# Minibinder substitutions against FliW

The target is the bacterial flagellar assembly factor FliW.

Target sequence: MEDGLERIATKAYGEIEVPENSAIQFVGPILGFEEFQYYYLLEVRDLPGFYWLQSKQDANVAFIVIDPRTFMKDYELVIDKIDMDILEIGAGDEVLDYVIVNIPEDPAKMTMNILGPIVINAAKRLGIQGISNKNDYDTKRPIFHSDGEEAKAEKEAAAGQ

Starting binder sequence: QEKMSPKEIEENLEKMGKKYRKVKDEKKKEKVLYYIFKFIRLVLKGGTKEKIEEVLKKFEEIN

Predicted starting complex, target first:
């Protein structure tokens, strides 16, 4: 029995040990996943800014979340006061913000949901999926430029004709 | 039919992430990230070890 650790089931890594009481309670649910209120935020090893958001309640429910500034330098987190209030954000509290990534069959077409940011009060272990007040933000912001690696290779081969 | 073990998944993500951090050329960074996410998608969808190893082989060819 490991002091200060709890064993959890994850989609990617099977059973792992994490610090006790490290689960984040989502007081504002993720759209479409309203029955899941507790998640772990797990770093992807050596890939800064990328995390698993792993459900405590069902090991098969996990998302990839990212720091959107990795791909969008002008990204701004703008959420209303109601969302800040349910997160119980006080003066000096550290706020973490991420966005969920959709990974289709061709990763060149990956998108991030900048309309629905994941916002976490780290000190209180509370989270929400908020709604951004930024105009023109949507759920399908492309991460990569245009065609992707495979499409580029096909275009280059065709151009040699 | 065989699935890659959790330990192997973690080790391969660590290796790929380290390469992503080292590469400075933006076009190469995108190519590395492309294969990282192709790997991640297969893990999430329950892909076979054989399919994952095909992705890893292409990743290793990036220089």
């Amino acid at each position: 029995m490991e002091d200060g650790l709890e064993r959890i089931a994850t989609k990617a890594y099977g059973e792992i040990e994490v610090p006790e009481n490290s689960a984040i309670q989502f007081v504002g649910p993720i759209l479409g996943f309203e029955e899941f209120q507790y998640y772990y935020l797990l770093e992807v090893r050596d890939l800064p800014g990328f995390y698993w958001l792993q459900s405590k309640q069902d090991a098969n429910v996990a998302f990839i979340v990212i720091d959107p500034r990795t791909f969008m330098k002008d990204y701004e987190l703008v959420i209303d006061k109601i969302d800040m209030d349910i997160l119980e954000i006080g003066a000096g509290d550290e706020v973490l913000d991420y966005v969920i990534v959709n990974i289709p069959e061709d990763p060149a077409k990956m998108t991030m949901n900048i309309l629905g940011p994941i916002v976490i009060n780290a000190a209180k272990r509370l989270g929400i999926q908020g709604i951004s007040n930024k105009n023109d933000y949507d759920t399908k912001r492309p991460i990569f430029h245009s065609d992707g690696e495979e499409a580029k290779a096909e275009k280059e081969a065709a151009a040699g004709q | 039919q065989e699935k890659m073990s959790p330990k192997e998944i973690e080790e391969n993500l660590e290796k790929m992430g380290k390469k992503y951090r080292k590469v400075k050329d933006e076009k190469k960074k995108e190519k590395v990230l492309y294969y990282i996410f192709k790997f991640i998608r297969l893990v999430l969808k329950g892909g076979t070890k054989e399919k994952i190893e095909e992705v890893l082989k292409k990743f290793e060819e990036i220089n």

Every structure and binding outcome described here is computed, and none has been measured.

## The Arg45 loop and the hydrophobic core of the interface

Round 1 changes binder Gly17 to Glu and Lys31 to Tyr. In silico, the variant's affinity declines sharply relative to the starting design, which remains the incumbent. Gly17, on helix 1, only grazes target Arg45, Asp46 and Leu47, while Lys31, on helix 2, has no lasting partner. A glutamate might crowd that loop or repel its aspartate, but the variant cannot be placed reliably, and neither substitution is tested alone.

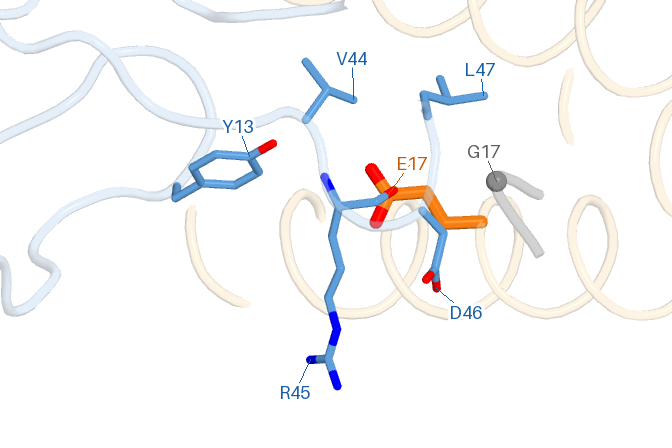
Gly17 to Glu beside target Arg45, Asp46 and Leu47, with the old side chain in gray, the new one in orange and target residues in blue. Only one of the repeated predictions is pictured each time, with dashes for its possible hydrogen bonds; the text follows the consensus of the predictions, so the two can differ.

Round 2 changes Phe37 to Ala on helix 2. Should the binder carry this substitution, its affinity is predicted to rise. Phe37 lies against target Phe50, Ile103 and Met110. Alanine gives up Phe50 but keeps the others, while binder Leu33 gains target Met110 and binder Ile40 gains target Ile103. Removing the ring plausibly lets the helix settle closer to this hydrophobic surface. Ala37 is carried forward.

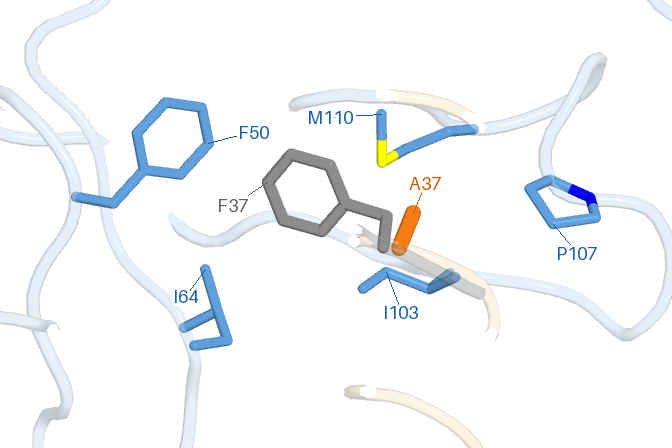
Phe37 to Ala among target Phe50, Ile103 and Met110.

Round 3 changes binder Leu33 to Val and Ala37 to Gly. Modelled binding under this pair is severely impaired, and the incumbent stays. Valine still reaches target Phe71 and Phe144 but loses Phe50 and Met110, and glycine scarcely meets Ile103 and Met110. Both probably leave gaps in the packing, and glycine may also loosen the helix.

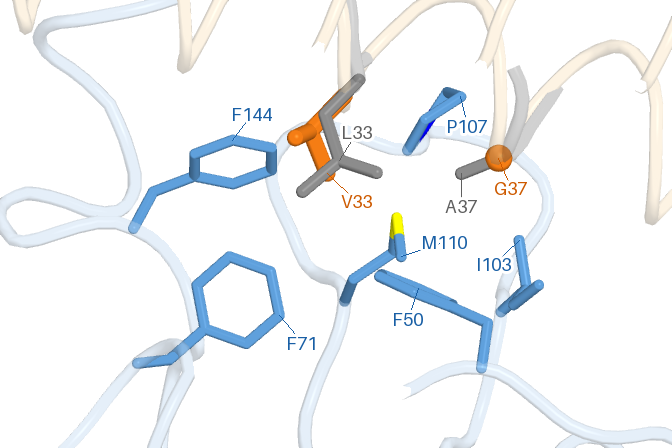
Leu33 to Val and Ala37 to Gly with target Phe50, Phe71, Ile103, Met110 and Phe144.

## The charged rim and the flanks of helix 2

Round 4 changes binder Lys18 to Arg and Gly46 to Asp. After these substitutions, the predicted affinity is higher, and the variant becomes the incumbent. Lys18, on helix 1, merely rests against target Asp46, whereas arginine also forms a salt bridge with it. The binder's own Asp46, in the loop after helix 2, pairs with target Lys11, where glycine had no consistent contact. Either charge pair could account for the gain, which comes even though binder Glu10 loses its salt bridge to target Arg45 and binder Leu13 leaves target Tyr13.

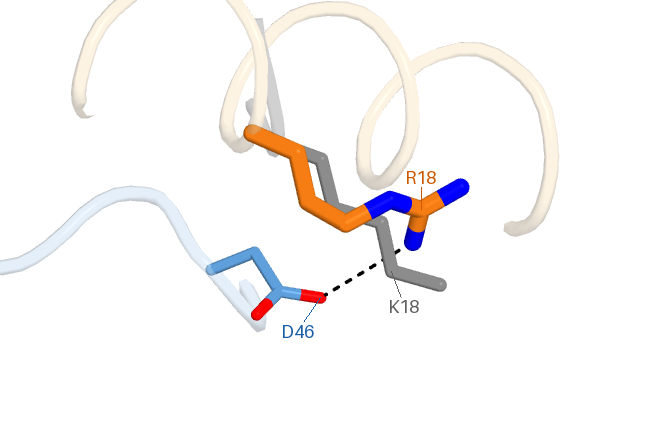
Lys18 to Arg next to target Asp46.

Round 5 changes binder Tyr34 to His and Val43 to Trp. With these, computed binding weakens greatly, and both are dropped. In the incumbent, Tyr34 covers target Pro107 and Ala108, and Val43 touches target Ala12. The variant has no dependable docked structure. Histidine offers less hydrophobic surface and tryptophan may be too bulky, but both explanations are conjecture.

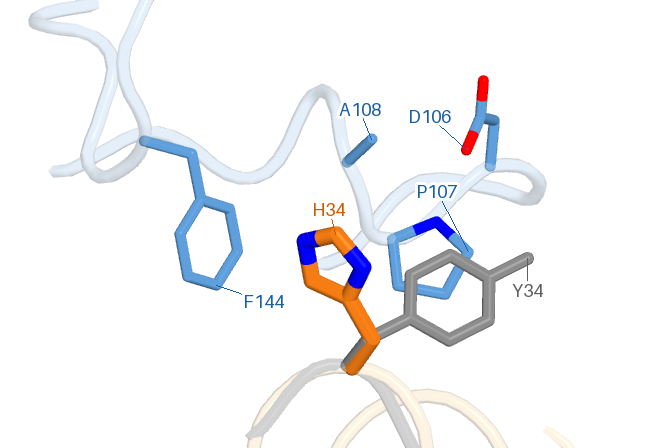
Tyr34 to His near target Pro107, Ala108 and Phe144.

Round 6 changes binder Glu30 to Val and Arg41 to Ile. In silico, affinity falls far below that of the incumbent, which is retained. Glu30 leans on target Phe144, close to the like-charged Asp147. Arg41 runs along target Ile103, Pro104 and Glu105 and hydrogen bonds to the Ile103 backbone. An isoleucine side chain cannot make that bond, and both new residues are β-branched, which helices tend to disfavor. No trustworthy placement emerges to show which effect matters.

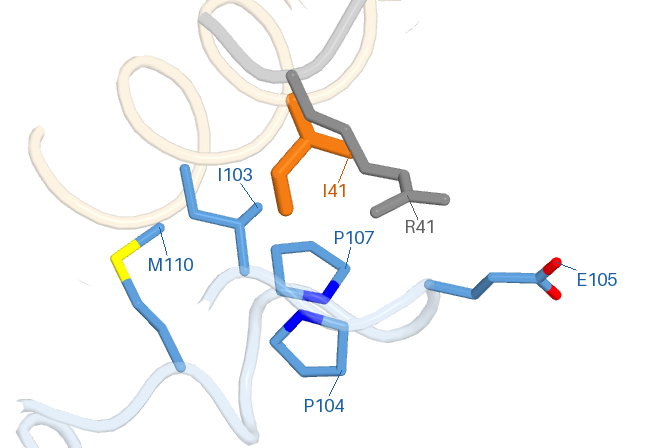
Arg41 to Ile beside target Ile103, Pro104 and Glu105.

Round 7 changes Glu30 to Asn alone. Should the binder carry it, affinity is expected to hold steady. Asparagine keeps the contact with target Phe144 and removes the negative charge near target Asp147, so that repulsion appears to cost little. The incumbent keeps Glu30.

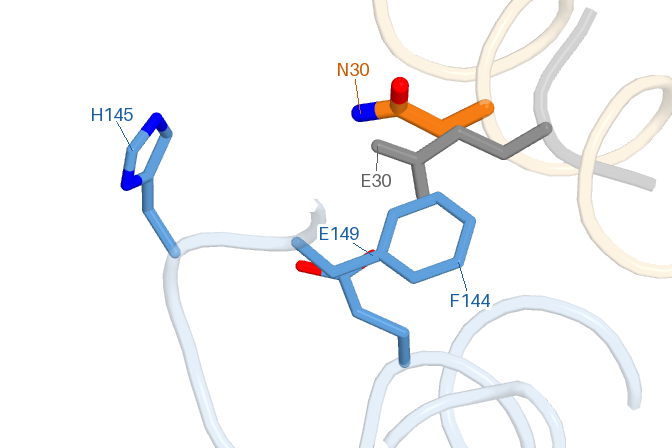
Glu30 to Asn with target Phe144, His145 and Glu149.

## The Ala12 and Tyr13 edge

Round 8 changes binder Val43 to Ile. Predicted binding under this substitution is preserved. Isoleucine meets target Ala12 as valine does, while binder Leu13 regains target Tyr13 and binder Leu44 picks up target Ala62. There seems to be room for the extra carbon, but the added contacts bring no clear benefit, and Val43 stays.

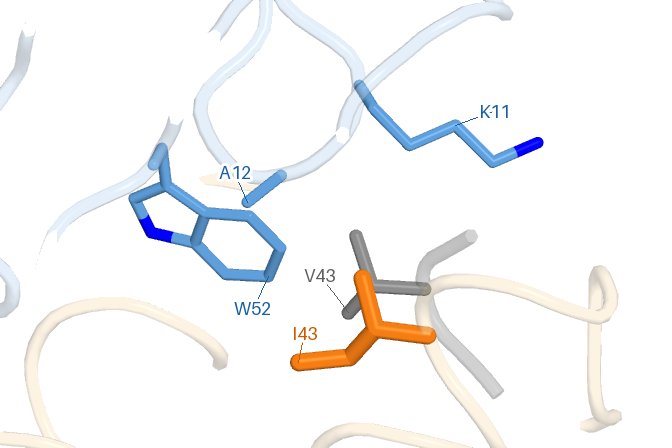
Val43 to Ile near target Lys11, Ala12 and Trp52.

Round 9 changes binder Ile9 to Val and Arg21 to Met, both on helix 1. After these, the computed affinity is about the same, and neither is kept. Valine retains target Ala12 and Tyr13. Methionine still touches target Pro48 but loses arginine's packing and salt bridge with target Asp46. Elsewhere, binder Leu13 gains target Trp52 and binder Ile36 loses target Leu47. The Arg21 salt bridge looks dispensable, unless the other shifts offset its loss.

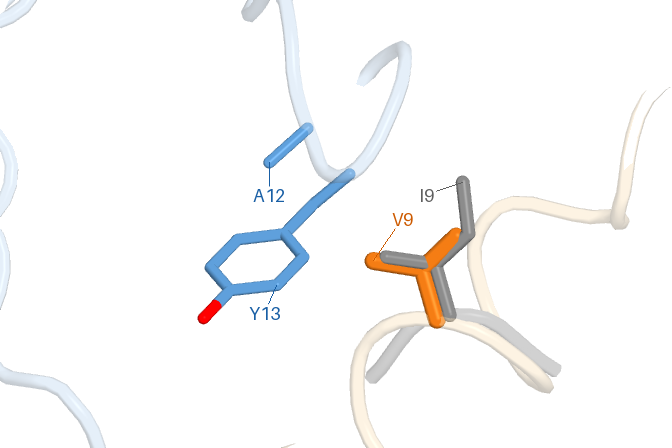
Ile9 to Val against target Ala12 and Tyr13.

Round 10 changes binder Arg18 to Lys and Val43 to Ile. With this pair, modelled binding holds steady, and the incumbent is unchanged. Lysine touches target Asp46 without the salt bridge, binder Glu14 loses its packing against target Arg45, and the added contacts of round 8 reappear. Since Ile43 is neutral alone, Arg18 may matter less than binder Asp46 to the gain in round 4, although that evidence is indirect.

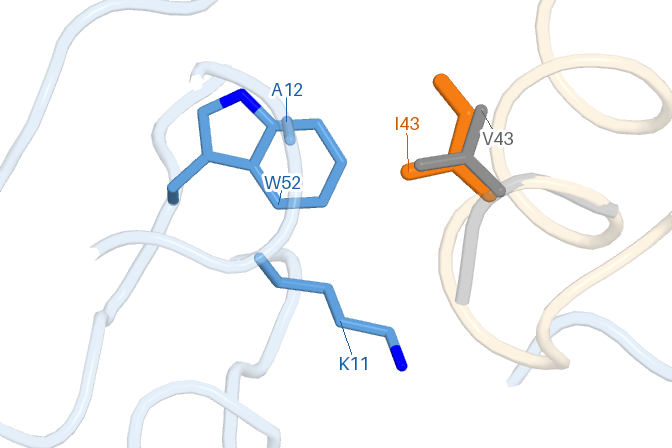
Val43 to Ile with target Lys11, Ala12 and Trp52.

## The Ile103 loop and the Trp52 patch

Round 11 changes binder Arg41 to His. In silico, the variant's affinity is on par with the incumbent's, so Arg41 stays. Histidine hydrogen bonds to the backbones of target Ile103 and Pro104 and lies against Pro104 and Glu105. It loses the packing against Ile103, and binder Ala37 trades that same residue for target Pro107. Bonding to the exposed backbone may count for more here than arginine's length or charge.

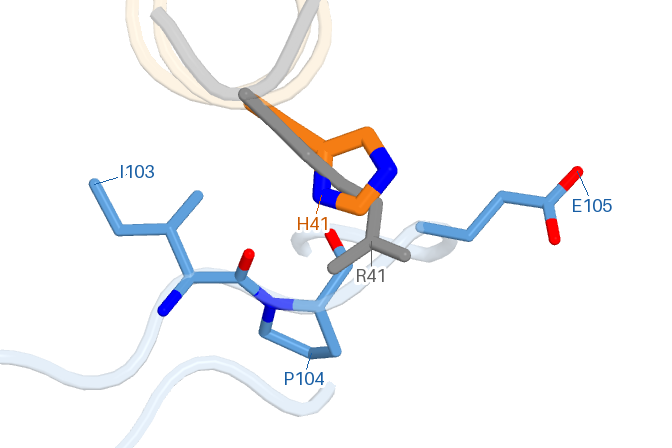
Arg41 to His beside target Ile103, Pro104 and Glu105.

Round 12 changes Glu30 to Asn and Ile40 to Met. Should the binder carry both, its affinity is predicted to rise, and they enter the incumbent. Asn30 again holds target Phe144 without the charge near Asp147. Met40 keeps target Trp52 and Ile64 and releases Ile103. Binder Leu13 and Val43 now also reach Trp52, and Arg41 adds a hydrogen bond to the target Pro104 backbone, while binder Ile9 loses target Ala12. Because Asn30 alone is neutral in round 7, the gain likely comes from Met40, by itself or in combination. Its flexible, unbranched chain may let its neighbours fit better around the tryptophan.

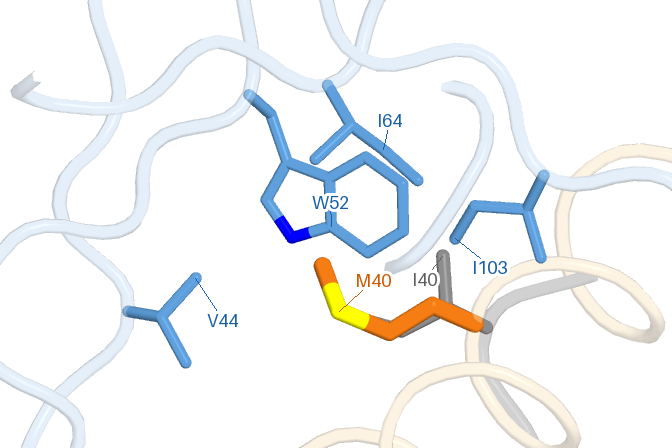
Ile40 to Met among target Val44, Trp52, Ile64 and Ile103.

Round 13 changes binder Arg41 to Lys and binder Asp46 to Pro. Computed binding under these substitutions is heavily impaired, and they are discarded. Lysine preserves arginine's packing and its bond to the target Ile103 backbone, but not the bond to Pro104. Proline forfeits the salt bridge with target Lys11 and may distort the binder's loop. The two effects cannot be separated.

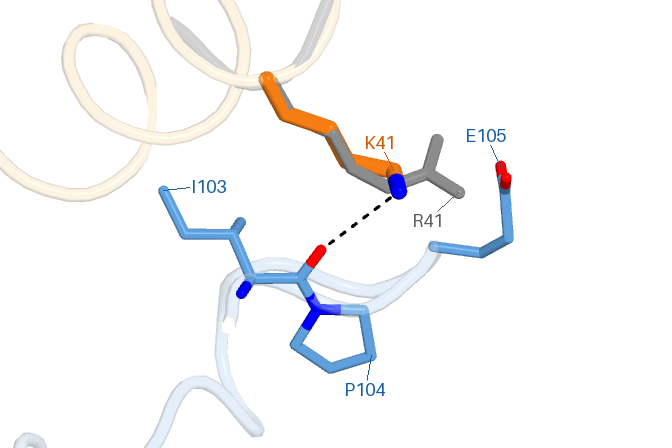
Arg41 to Lys alongside target Ile103, Pro104 and Glu105.

Round 14 changes binder Arg41 to Met and binder Asp46 to Leu. After this pair, the predicted affinity is much lower, and the incumbent stands. Methionine touches target Ile103 and Glu105 but loses Pro104 and the hydrogen bonds. Leucine rests against target Lys11 without pairing with its charge, and a new backbone hydrogen bond from binder Leu44 to Lys11 evidently does not compensate. Hydrophobic contact seems a poor replacement for polar bonding at one or both sites.

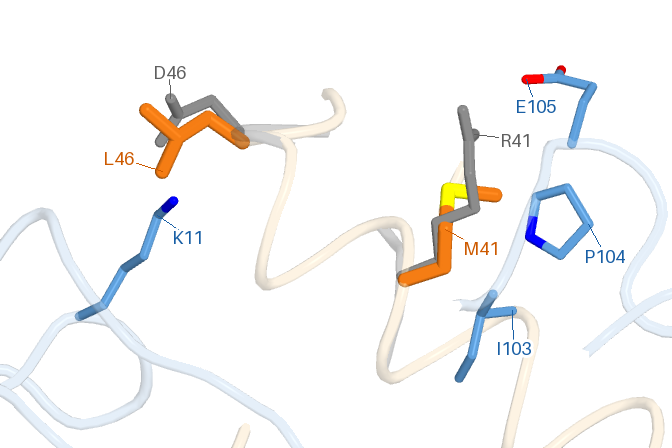
Arg41 to Met and Asp46 to Leu with target Lys11, Ile103, Pro104 and Glu105.

## The Leu47 loop and the neighbouring phenylalanines

Round 15 changes binder Tyr20 to Phe and Glu61 to Arg. With these, predicted binding is essentially unchanged, and neither is adopted. Phenylalanine sits on target Leu47 as tyrosine does, suggesting that the hydroxyl adds little. Position 61, on helix 3, makes no persistent target contact with either charge.

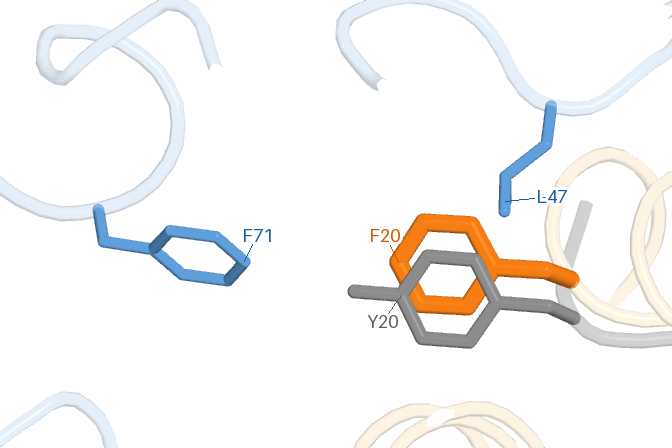
Tyr20 to Phe near target Leu47 and Phe71.

Round 16 changes binder Leu33 to Asn and Tyr35 to Ser. In silico, affinity declines steeply relative to the incumbent, which stays. Leu33 nestles among target Phe50, Phe71, Met110 and Phe144, where burying a polar amide would probably be costly. Tyr35 has no regular partner on the target, though it could support the binder's fold. The variant finds no convincing binding mode, so its contacts cannot confirm either idea.

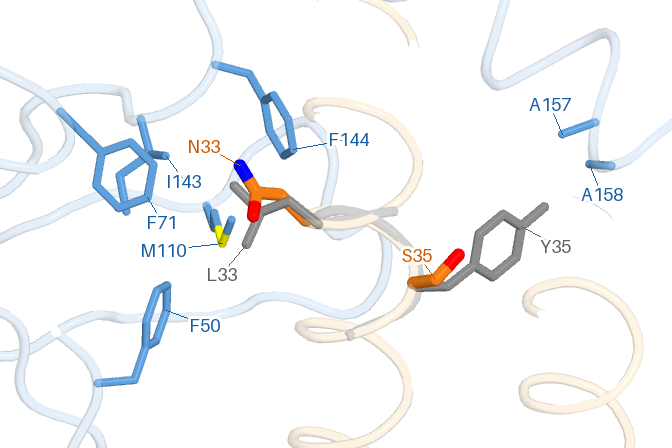
Leu33 to Asn and Tyr35 to Ser, overlaid on the incumbent's pose, with target Phe50, Phe71, Met110 and Phe144.

Round 17 changes Leu33 to Asp and Tyr35 to His. Should the binder carry these, its affinity is expected to fall a long way, and they too are dropped. The variant's position on the target is again uncertain. Aspartate would put a charge into the hydrophobic pocket that leucine fills. Rounds 3, 16 and 17 all point to Leu33 as an anchor, although each also alters a second residue.

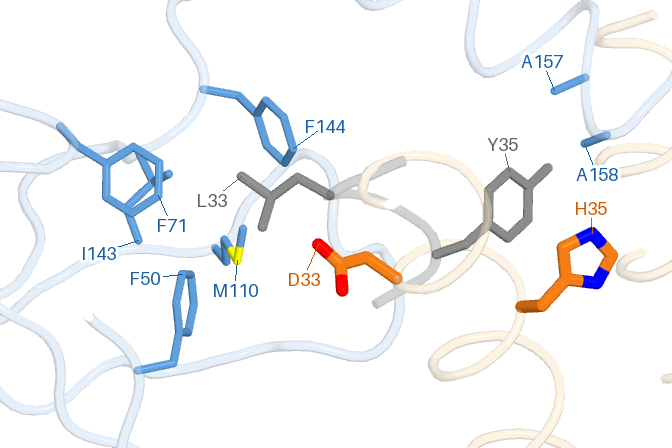
Leu33 to Asp and Tyr35 to His, overlaid on the incumbent's pose, with target Phe50, Phe71, Met110 and Phe144.

Round 18 changes binder Glu14 to Arg and Tyr20 to Leu. Modelled binding under this pair is preserved, and the incumbent is kept. Glu14 forms a salt bridge with target Arg45 while sitting near the like-charged target Asp46. Arginine reverses the arrangement, pairing with Asp46 while sitting near Arg45, so attraction and repulsion may balance similarly either way. Leu20 only brushes target Leu47, and binder Arg21 loses its packing against target Asp46, with no evident net cost.

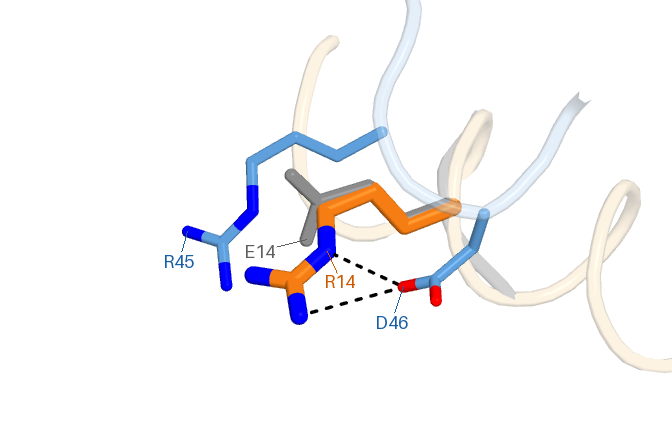
Glu14 to Arg beside target Arg45 and Asp46.

## The whole interface

The best design is the incumbent from round 12, predicted to bind far better than the start and with a confidently modelled interface. It carries Lys18 to Arg, Glu30 to Asn, Phe37 to Ala, Ile40 to Met and Gly46 to Asp.

Final binder sequence: QEKMSPKEIEENLEKMGRKYRKVKDEKKKNKVLYYIAKFMRLVLKDGTKEKIEEVLKKFEEIN

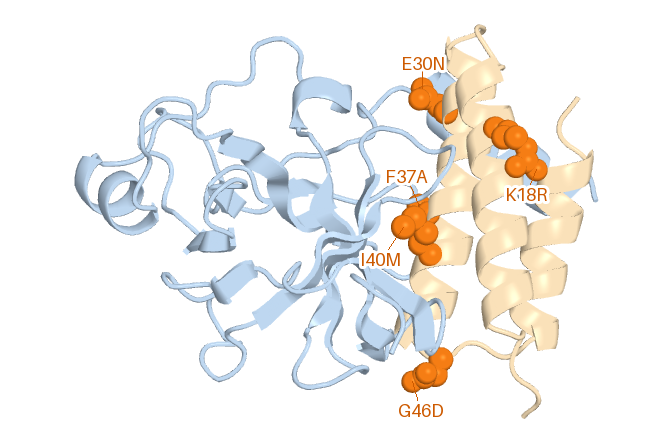
The final complex, with FliW in pale blue, the binder in pale orange and side chains that differ from the start as orange spheres.

The predictions favor a binder whose helix 2 presents hydrophobic side chains of well-matched size. Leucine at 33 fills the pocket of target Phe50, Phe71, Met110 and Phe144. Alanine at 37 suits target Ile103 and Met110 better than phenylalanine does. Methionine at 40 covers target Trp52 and Ile64, supported by Leu44 and a modest aliphatic residue at 43.

Around that core, they favor a side chain at 41 that can hydrogen bond to the backbone of the target's Ile103 loop, with arginine and histidine performing alike, and an aspartate at binder position 46 facing target Lys11. Helix 1 appears more permissive, tolerating the substitutions tried at 9, 14, 18, 20 and 21.

What the predictions disfavor comes from paired substitutions, so each warning is provisional. It appears best to avoid a shorter, polar or charged residue at 33, glycine at 37, and the joint loss of polar bonds at 41 and 46. Glutamate at 17, histidine at 34 and tryptophan at 43 also call for caution.